The target is a bacterial S-adenosylmethionine decarboxylase proenzyme, and the binder is a 91-residue minibinder.

Target sequence: MAQIELQTIQRPQECSYLGRHILAEFYGCNSNILNNMELIEEMMVDAAVECGATVVEKSFHMFSPYGVSGVVIISESHLAIHTWPELGYAAVDLFTCGETCDPKVAYEYLKKQFNAISTSYSELKRGLMNAENGEVLIKPFEIKEQQ

Starting binder sequence: GFVMQLETAYDIADAIKKKLDPNDKNDASLIESIDDTKALIDKIIARYRNGDGTAKEFEQQLEAAQRRVRIIKAQLKINQQDKAARALANQ

A model of the two together, with the target as the first chain:
Amino acid sequence: MAQIELQTIQRPQECSYLGRHILAEFYGCNSNILNNMELIEEMMVDAAVECGATVVEKSFHMFSPYGVSGVVIISESHLAIHTWPELGYAAVDLFTCGETCDPKVAYEYLKKQFNAISTSYSELKRGLMNAENGEVLIKPFEIKEQQ
Amino acid sequence: GFVMQLETAYDIADAIKKKLDPNDKNDASLIESIDDTKALIDKIIARYRNGDGTAKEFEQQLEAAQRRVRIIKAQLKINQQDKAARALANQ
């Protein structure tokens, strides 16, 4: 009987991934910045350029009475944002592929631009694959959420 | 021309910097953004004069510099509104 425990994973020579995905939190932002759709669009485009991405398309929407939601489509994937100006909070997704894009640079740029009191982020590697032959030797591990 | 448009962007950013109070937290942050923008523009001009890039790349860099200036202008306006609001609340 075939077993899938540890016998199939000794040590992949190298673990590859297709992309990096930063999920960023911005607290204590200036509400007038967060409620300005044109400014948010300009900052998001600039963040994409700063991190080495190529902008393809963008779409931004202003909600009444507060809030901006938008995406920047890049050749390397996408950046996205939703703001809660009434709470001084913005949630940002920075998903990039390829070796020339560094989403951490986009995060640091936006940190400066939003003038946030507190920020945090998590980074996920997406598209994890065995670098040898592209074969998956064990199933993805269960990801435990901290709350 | 190309260099002249970049020099115009540089001069606008520099003029805004002179209106800012480095002791104000929001203005201090904007001053840093302005200094970064001026350094970026200097680098673009140097690359252009050395022929280090394509025409398309330089057009994109000009757009980036002009976008940064638009961002700086918008942030100045917001900072001025915030200062006015604080002054009124303190009266």

Every structure described here, and every shift in binding, up or down, is a computer prediction that no experiment has confirmed.

## Variant 1: R70W

The first mutation replaced R70, on the binder's third helix, with tryptophan. It was predicted to be severely damaging, so the starting design remained the best design so far. In that design, R70 formed a salt bridge with the target's E42. With W70, the model could no longer place the binder with confidence, so there are no new contacts to read. A likely reason is charge: tryptophan is large and aromatic but neutral, and cannot replace arginine's positive charge beside an acidic residue.

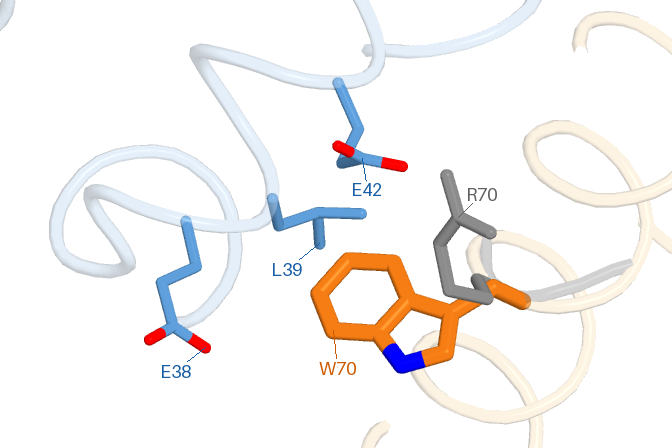
The R70W mutation laid onto the earlier design's pose, with the old side chain in gray, the new one in orange and target residues E38, L39 and E42 in blue. Here and below, any dashes link polar atoms that lie close in one sampled model; a bond that most other predictions lack is treated as absent in the text.

## Variant 2: L76H + D82E

Two mutations on helix 3 came together here, L76H and D82E, and computed binding went up. The pair was carried forward into the best design so far. Position 76 had no steady contact with the target either before or after the change. At position 82, aspartate had hydrogen-bonded to the target's N30, while glutamate reached both N30 and N32. Elsewhere, the binder's Q75 lost a hydrogen bond to the backbone of the target's Q113 but kept another to that residue. Glutamate carries the same charge as aspartate on a longer side chain, which may explain the extra partner. Because the mutations were made together, the gain cannot be assigned to either one.

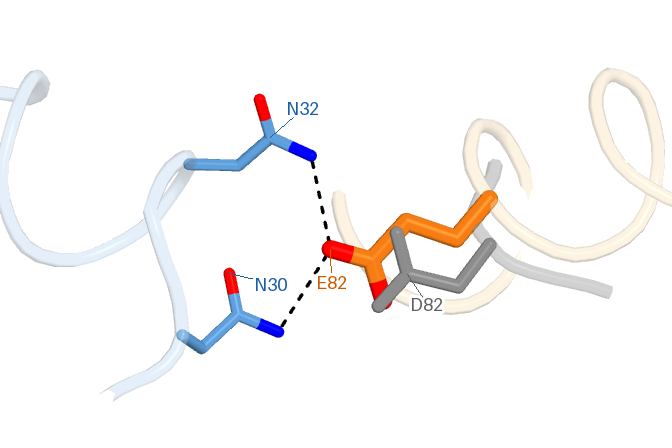
The D82E mutation beside target residues N30 and N32.

## Variant 3: S33F + Q66E

This variant joined S33F, on helix 2, to Q66E, on helix 3. The combination was predicted to be advantageous, and both mutations were kept. S33 had made only slight contact with the target's Q113. F33 packed against both Y109 and Q113, while residue 66 touched nothing steadily in either form. Phenylalanine offers a much larger, nonpolar, aromatic surface than serine, which probably suits a neighbor like Y109. That makes S33F the more visible change at the interface, although Q66E was never tested apart from it.

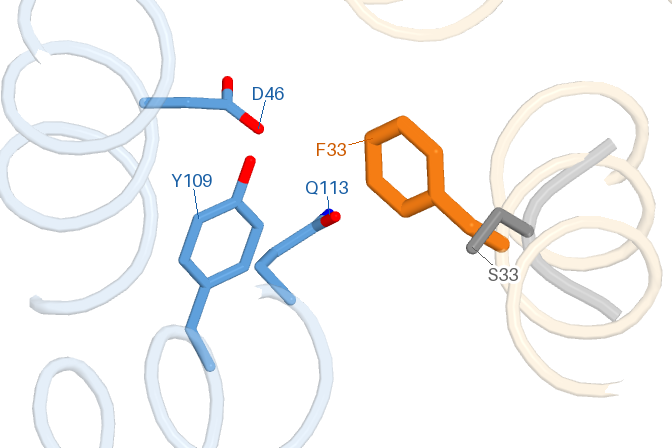
The S33F mutation beside target residues D46, Y109 and Q113.

## Variant 4: R68Y + A74V

Both mutations, R68Y and A74V, fell on helix 3, and together they sent computed binding down sharply. The best design so far was unchanged. In it, R68 formed salt bridges with two acidic target residues, D46 and E50, and the small A74 packed against L39. The variant gave no reliable pose, so the fate of these contacts is unknown. Tyrosine has no positive charge to offer the two acids, which is a plausible cause of trouble, but this pair alone cannot show how much of the loss came from A74V.

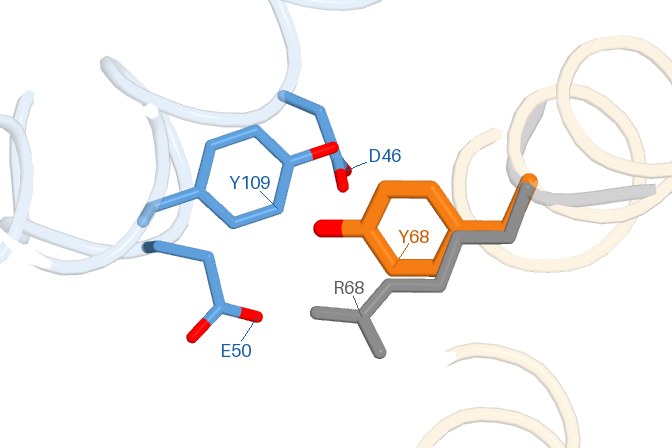
The R68Y mutation laid onto the earlier design's pose, near target residues D46, E50 and Y109.

## Variant 5: F33Y

Here the newly gained F33 on helix 2 became tyrosine, and the change was predicted to be strongly damaging. F33 stayed in the best design so far. The contacts do not explain this result. Y33 still packed against the target's Y109 and Q113, and it even added hydrogen bonds to D46 and Y109. The lesson is one of caution: a longer list of contacts does not guarantee better predicted binding. Tyrosine differs from phenylalanine by a single polar hydroxyl group, so this position may favor a fully nonpolar ring.

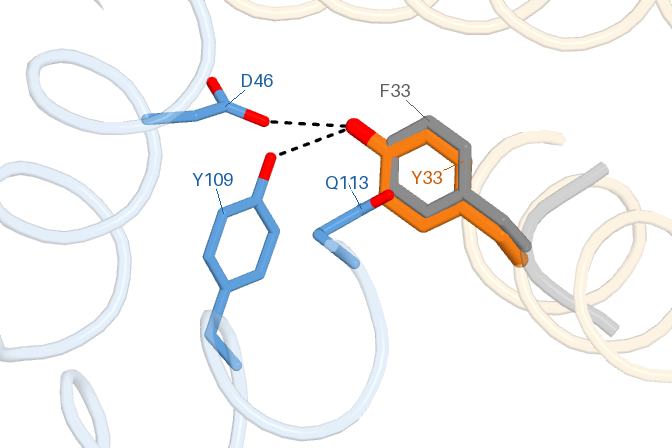
The F33Y mutation beside target residues D46, Y109 and Q113.

## Variant 6: Q75L

On helix 3, Q75 was replaced by leucine, and computed binding went down, though less steeply than with F33Y. The mutation was dropped. Q75 had packed against the target's M43 and hydrogen-bonded to Q113. L75 kept the packing on M43 and added I33, but the hydrogen bond was gone. Leucine's side chain is nonpolar and cannot form such a bond, so the extra greasy contact apparently did not make up for the lost polar one.

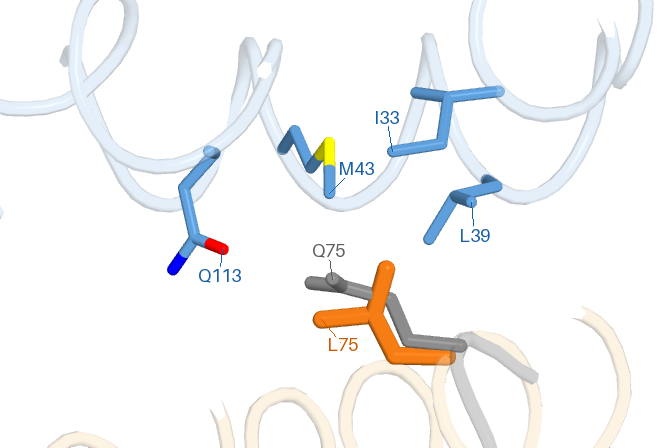
The Q75L mutation beside target residues I33, L39, M43 and Q113.

## Variant 7: E82D

This mutation returned position 82 on helix 3 to its original aspartate while leaving the other accepted changes in place. It was predicted to be tolerated, with computed binding essentially level, and E82 was retained. D82 hydrogen-bonded to the target's N30 and N32, just as E82 had. Both side chains are acidic, and either seems able to serve these two polar asparagines. The result also bears on the second variant: in this later background, at least, the choice of glutamate over aspartate mattered little.

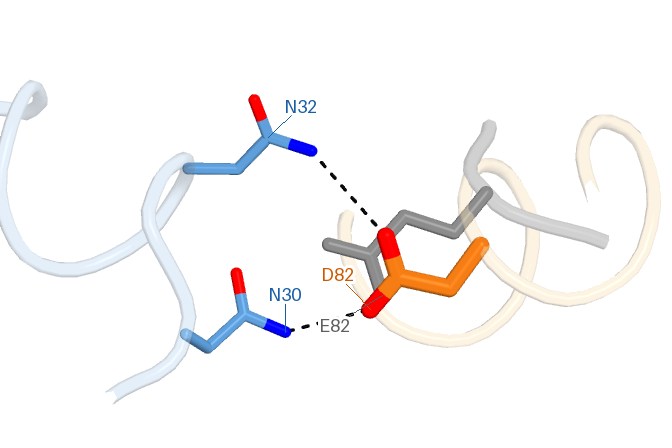
The E82D mutation beside target residues N30 and N32.

## Variant 8: R67I

R67, on helix 3, was changed to isoleucine, and computed binding dropped heavily. Arginine stayed. R67 did two jobs at once: it packed along the target's E42, V45 and D46, and it formed a salt bridge with D46. The model found no dependable pose for the I67 variant. Isoleucine could in principle supply nonpolar contact, but it has no charge to pair with D46, which probably contributed to the loss.

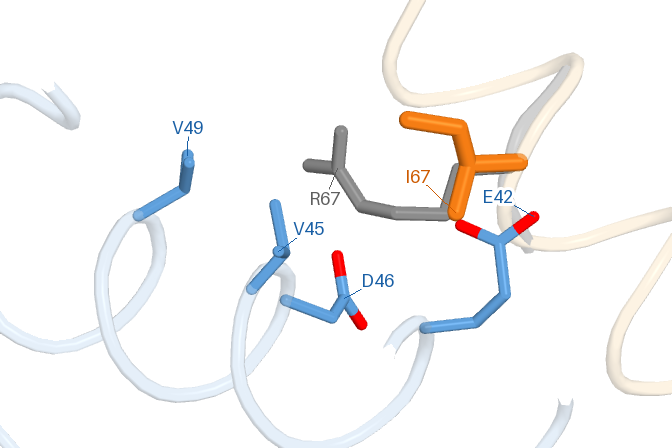
The R67I mutation laid onto the earlier design's pose, near target residues E42, V45, D46 and V49.

## Variant 9: E32L + R68H

This variant changed E32 on helix 2 to leucine and R68 on helix 3 to histidine. The double change was predicted to be badly damaging, and neither mutation was adopted. In the best design so far, E32 formed a salt bridge with the target's K112, and R68 bridged D46 and E50. No confident arrangement emerged for the variant. Leucine removes a negative charge facing a lysine, and histidine is a weaker source of positive charge than arginine, so either swap could have hurt. The pair does not separate them.

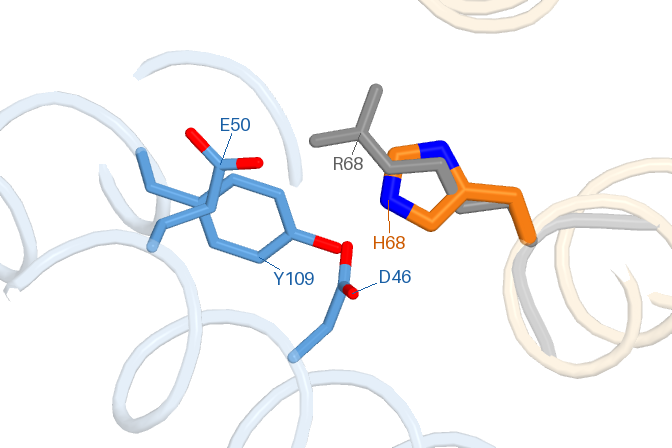
The R68H mutation laid onto the earlier design's pose, near target residues D46, E50 and Y109.

## Variant 10: I71L

I71, in the middle of the helix 3 contact surface, was replaced by leucine. Computed binding fell a long way, and isoleucine was kept. I71 packed against four target residues: L39, E42, M43 and D46. The model lost confidence in the pose once leucine was in place. The two side chains are equally nonpolar and contain the same number of atoms, differing only in where they branch. Shape, rather than greasiness, is therefore the likelier issue.

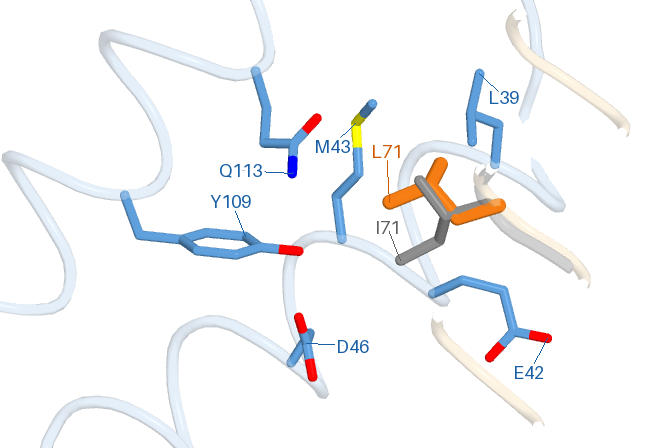
The I71L mutation laid onto the earlier design's pose, near target residues L39, E42, M43, D46, Y109 and Q113.

## Variant 11: F33T + R68N

Here F33 on helix 2 became threonine and R68 on helix 3 became asparagine. Together they were predicted to be highly damaging, so both original residues remained. F33 had packed on the target's Y109 and Q113, while R68 had bridged D46 and E50. The variant yielded no trustworthy pose. Threonine is smaller and has no aromatic ring, and asparagine has no charge, so both sites lost a feature that seemed useful. Their separate shares of the damage cannot be told from this test.

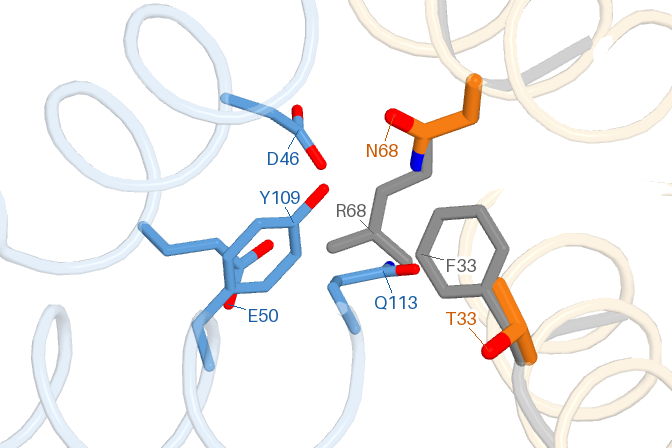
The F33T and R68N mutations laid onto the earlier design's pose, near target residues D46, E50, Y109 and Q113.

## Variant 12: R68Y + I71D

Two helix 3 residues changed in this variant, R68 to tyrosine and I71 to aspartate. Computed binding went down drastically, and the best design so far stood. R68 had paired with the target's acidic D46 and E50, and I71 had packed on L39, E42, M43 and D46. Again, no pose could be trusted. Aspartate puts a negative charge near E42 and D46, which are also acidic, so repulsion is a reasonable suspicion, though R68Y may have contributed as well.

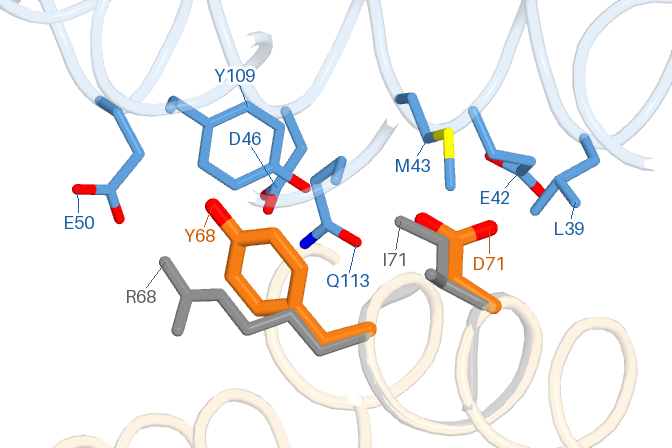
The R68Y and I71D mutations laid onto the earlier design's pose, near target residues L39, E42, M43, D46, E50, Y109 and Q113.

## Variant 13: E32Q + I78S

This variant combined E32Q on helix 2 with I78S on helix 3. It was predicted to be very damaging, and neither mutation was taken up. E32 had formed its salt bridge with the target's K112, and I78 had packed against N32 and I33. The variant's placement was too uncertain to interpret. Glutamine is close to glutamate in size but uncharged, and serine is small and polar where isoleucine is bulky and nonpolar. Either loss could matter, and the test does not say which dominated.

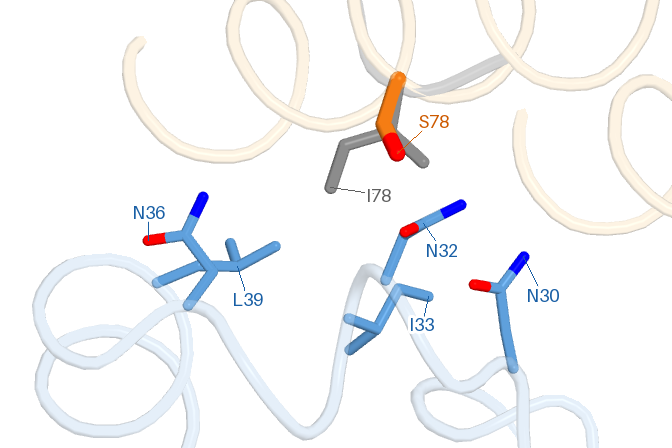
The I78S mutation laid onto the earlier design's pose, near target residues N30, N32, I33, N36 and L39.

## Variant 14: R68L

R68 on helix 3 was changed to leucine, this time with no other mutation alongside. Computed binding still collapsed, and arginine was retained. This is the cleanest evidence about the position, because a single substitution was enough to cost the model its confident pose. R68 had formed salt bridges with the target's D46 and E50. Leucine is neutral and nonpolar, so the missing positive charge is the most likely reason.

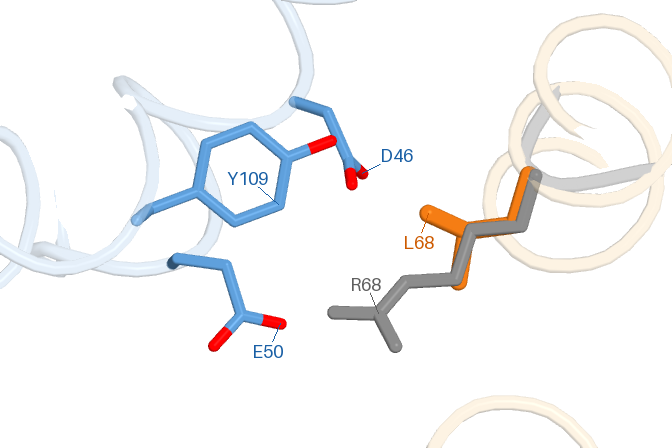
The R68L mutation laid onto the earlier design's pose, near target residues D46, E50 and Y109.

## Variant 15: Q75R

Position 75 on helix 3 was revisited, now with arginine in place of glutamine. The mutation was predicted to be advantageous, and R75 joined the best design so far. The listed contacts were the same before and after: packing on the target's M43 and a hydrogen bond to Q113. They therefore do not explain the gain. What can be said is that arginine, unlike the leucine tried earlier, preserved both the packing and the polar contact.

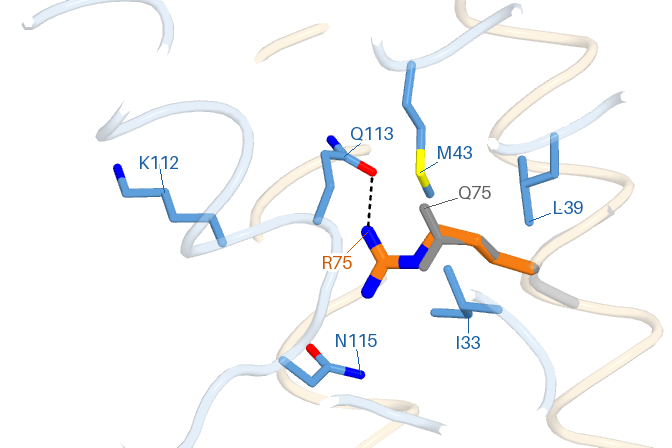
The Q75R mutation beside target residues I33, L39, M43, K112, Q113 and N115.

## Variant 16: R67Q

R67 on helix 3 was changed again, here to glutamine, and the predicted effect was severely damaging. Arginine kept its place. Unlike R67I, this variant had a readable pose. Q67 still packed on the target's E42, but contact with V45 and D46 disappeared, including the salt bridge to D46. The neighboring I71 also lost its packing on D46. Glutamine is polar but uncharged and shorter than arginine, which fits the idea that this site needs both reach and positive charge.

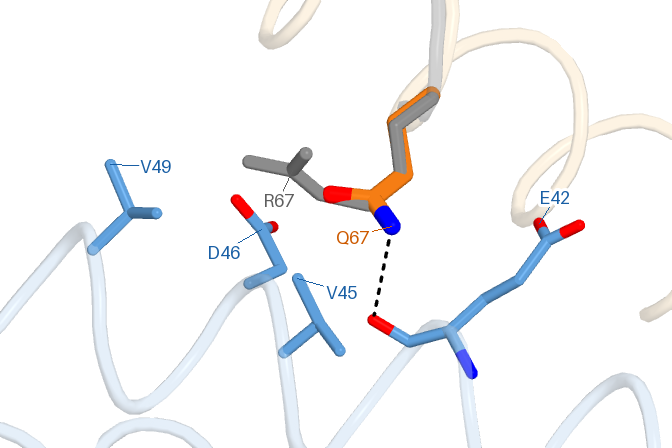
The R67Q mutation beside target residues E42, V45, D46 and V49.

## Variant 17: N26H

N26, on helix 2, was replaced by histidine. The change was predicted to be tolerated, leaving computed binding about where it was, and asparagine stayed in the best design so far. N26 had hydrogen-bonded to the target's N115, whereas H26 packed against that same residue instead. One kind of contact seems to have stood in for the other, which suggests that this position is fairly forgiving.

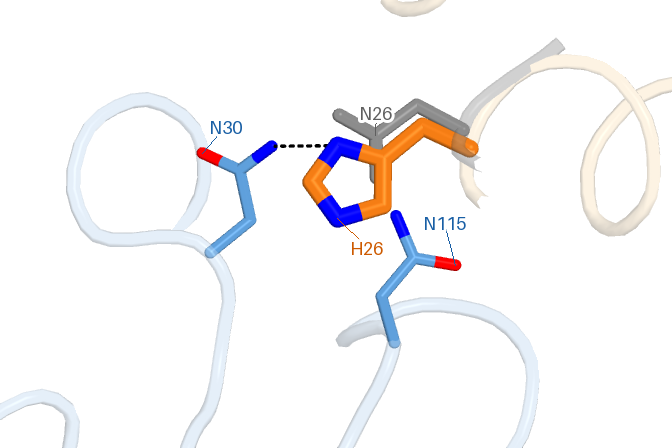
The N26H mutation beside target residues N30 and N115.

## Variant 18: E32Q + I71V

This variant paired E32Q on helix 2 with I71V on helix 3, and computed binding went down steeply. Neither mutation was kept. Q32 had no steady partner, so the salt bridge with the target's K112 was lost. V71 still packed on L39, E42 and M43 but no longer on D46, and the binder's R68 lost its salt bridge with D46. Valine is smaller than isoleucine and glutamine lacks glutamate's charge, so both changes plausibly weakened the interface, in proportions this test cannot reveal.

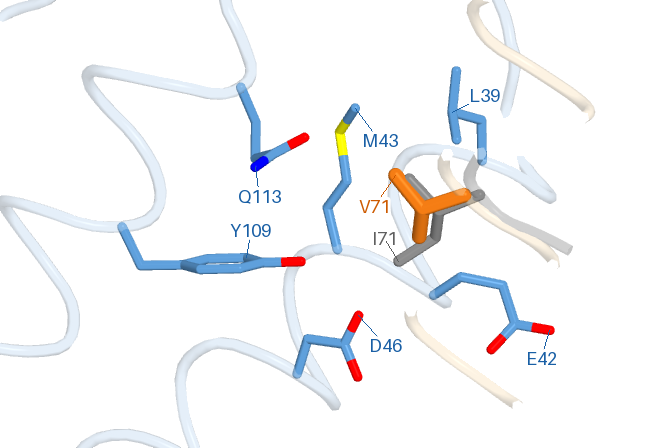
The I71V mutation beside target residues L39, E42, M43, D46, Y109 and Q113.

## The overall best design

The best design overall was the one reached with Q75R. It carries S33F, Q66E, Q75R, L76H and D82E, and its computed binding is far better than that of the starting design.

Final binder sequence: GFVMQLETAYDIADAIKKKLDPNDKNDASLIEFIDDTKALIDKIIARYRNGDGTAKEFEQQLEAAERRVRIIKARHKINQQEKAARALANQ

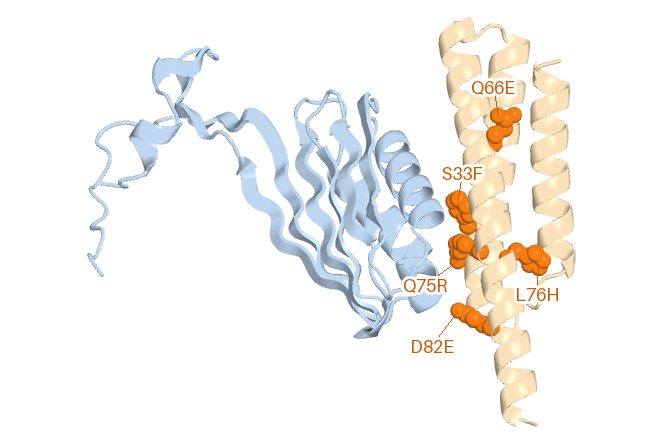
The whole final complex, with the target in pale blue, the binder in pale orange and the side chains that differ from the start shown as orange spheres.

## What this target wants from a binder

The predictions favor a third helix rich in positive charge, set against the target's acidic residues E42, D46 and E50. Binder positions 67, 68 and 70 should stay arginine: at each one, a single change to an uncharged residue was predicted to be severely damaging.

Among those arginines, position 71 favors isoleucine, packed against L39, E42, M43 and D46. Even leucine was predicted to fail there. Valine and aspartate also did badly, but only alongside other mutations. Position 33 favors phenylalanine against Y109 and Q113. Adding a hydroxyl to that ring was costly for reasons the contacts do not show.

Position 75 favors a side chain that can both pack on M43 and hydrogen-bond to Q113, with arginine ahead of glutamine and leucine behind both. Position 82 accepts either acidic residue near N30 and N32, and position 26 accepts asparagine or histidine beside N115.

Some advice must stay tentative. Keeping a glutamate at position 32 opposite K112, a small alanine at 74 near L39 and a nonpolar isoleucine at 78 near N32 and I33 is sensible, but those sites were changed only in combination with others. The contributions of Q66E and L76H are likewise unresolved. Above all, the predictions warn against removing charge from the arginine cluster, and against judging a mutation only by how many contacts it adds.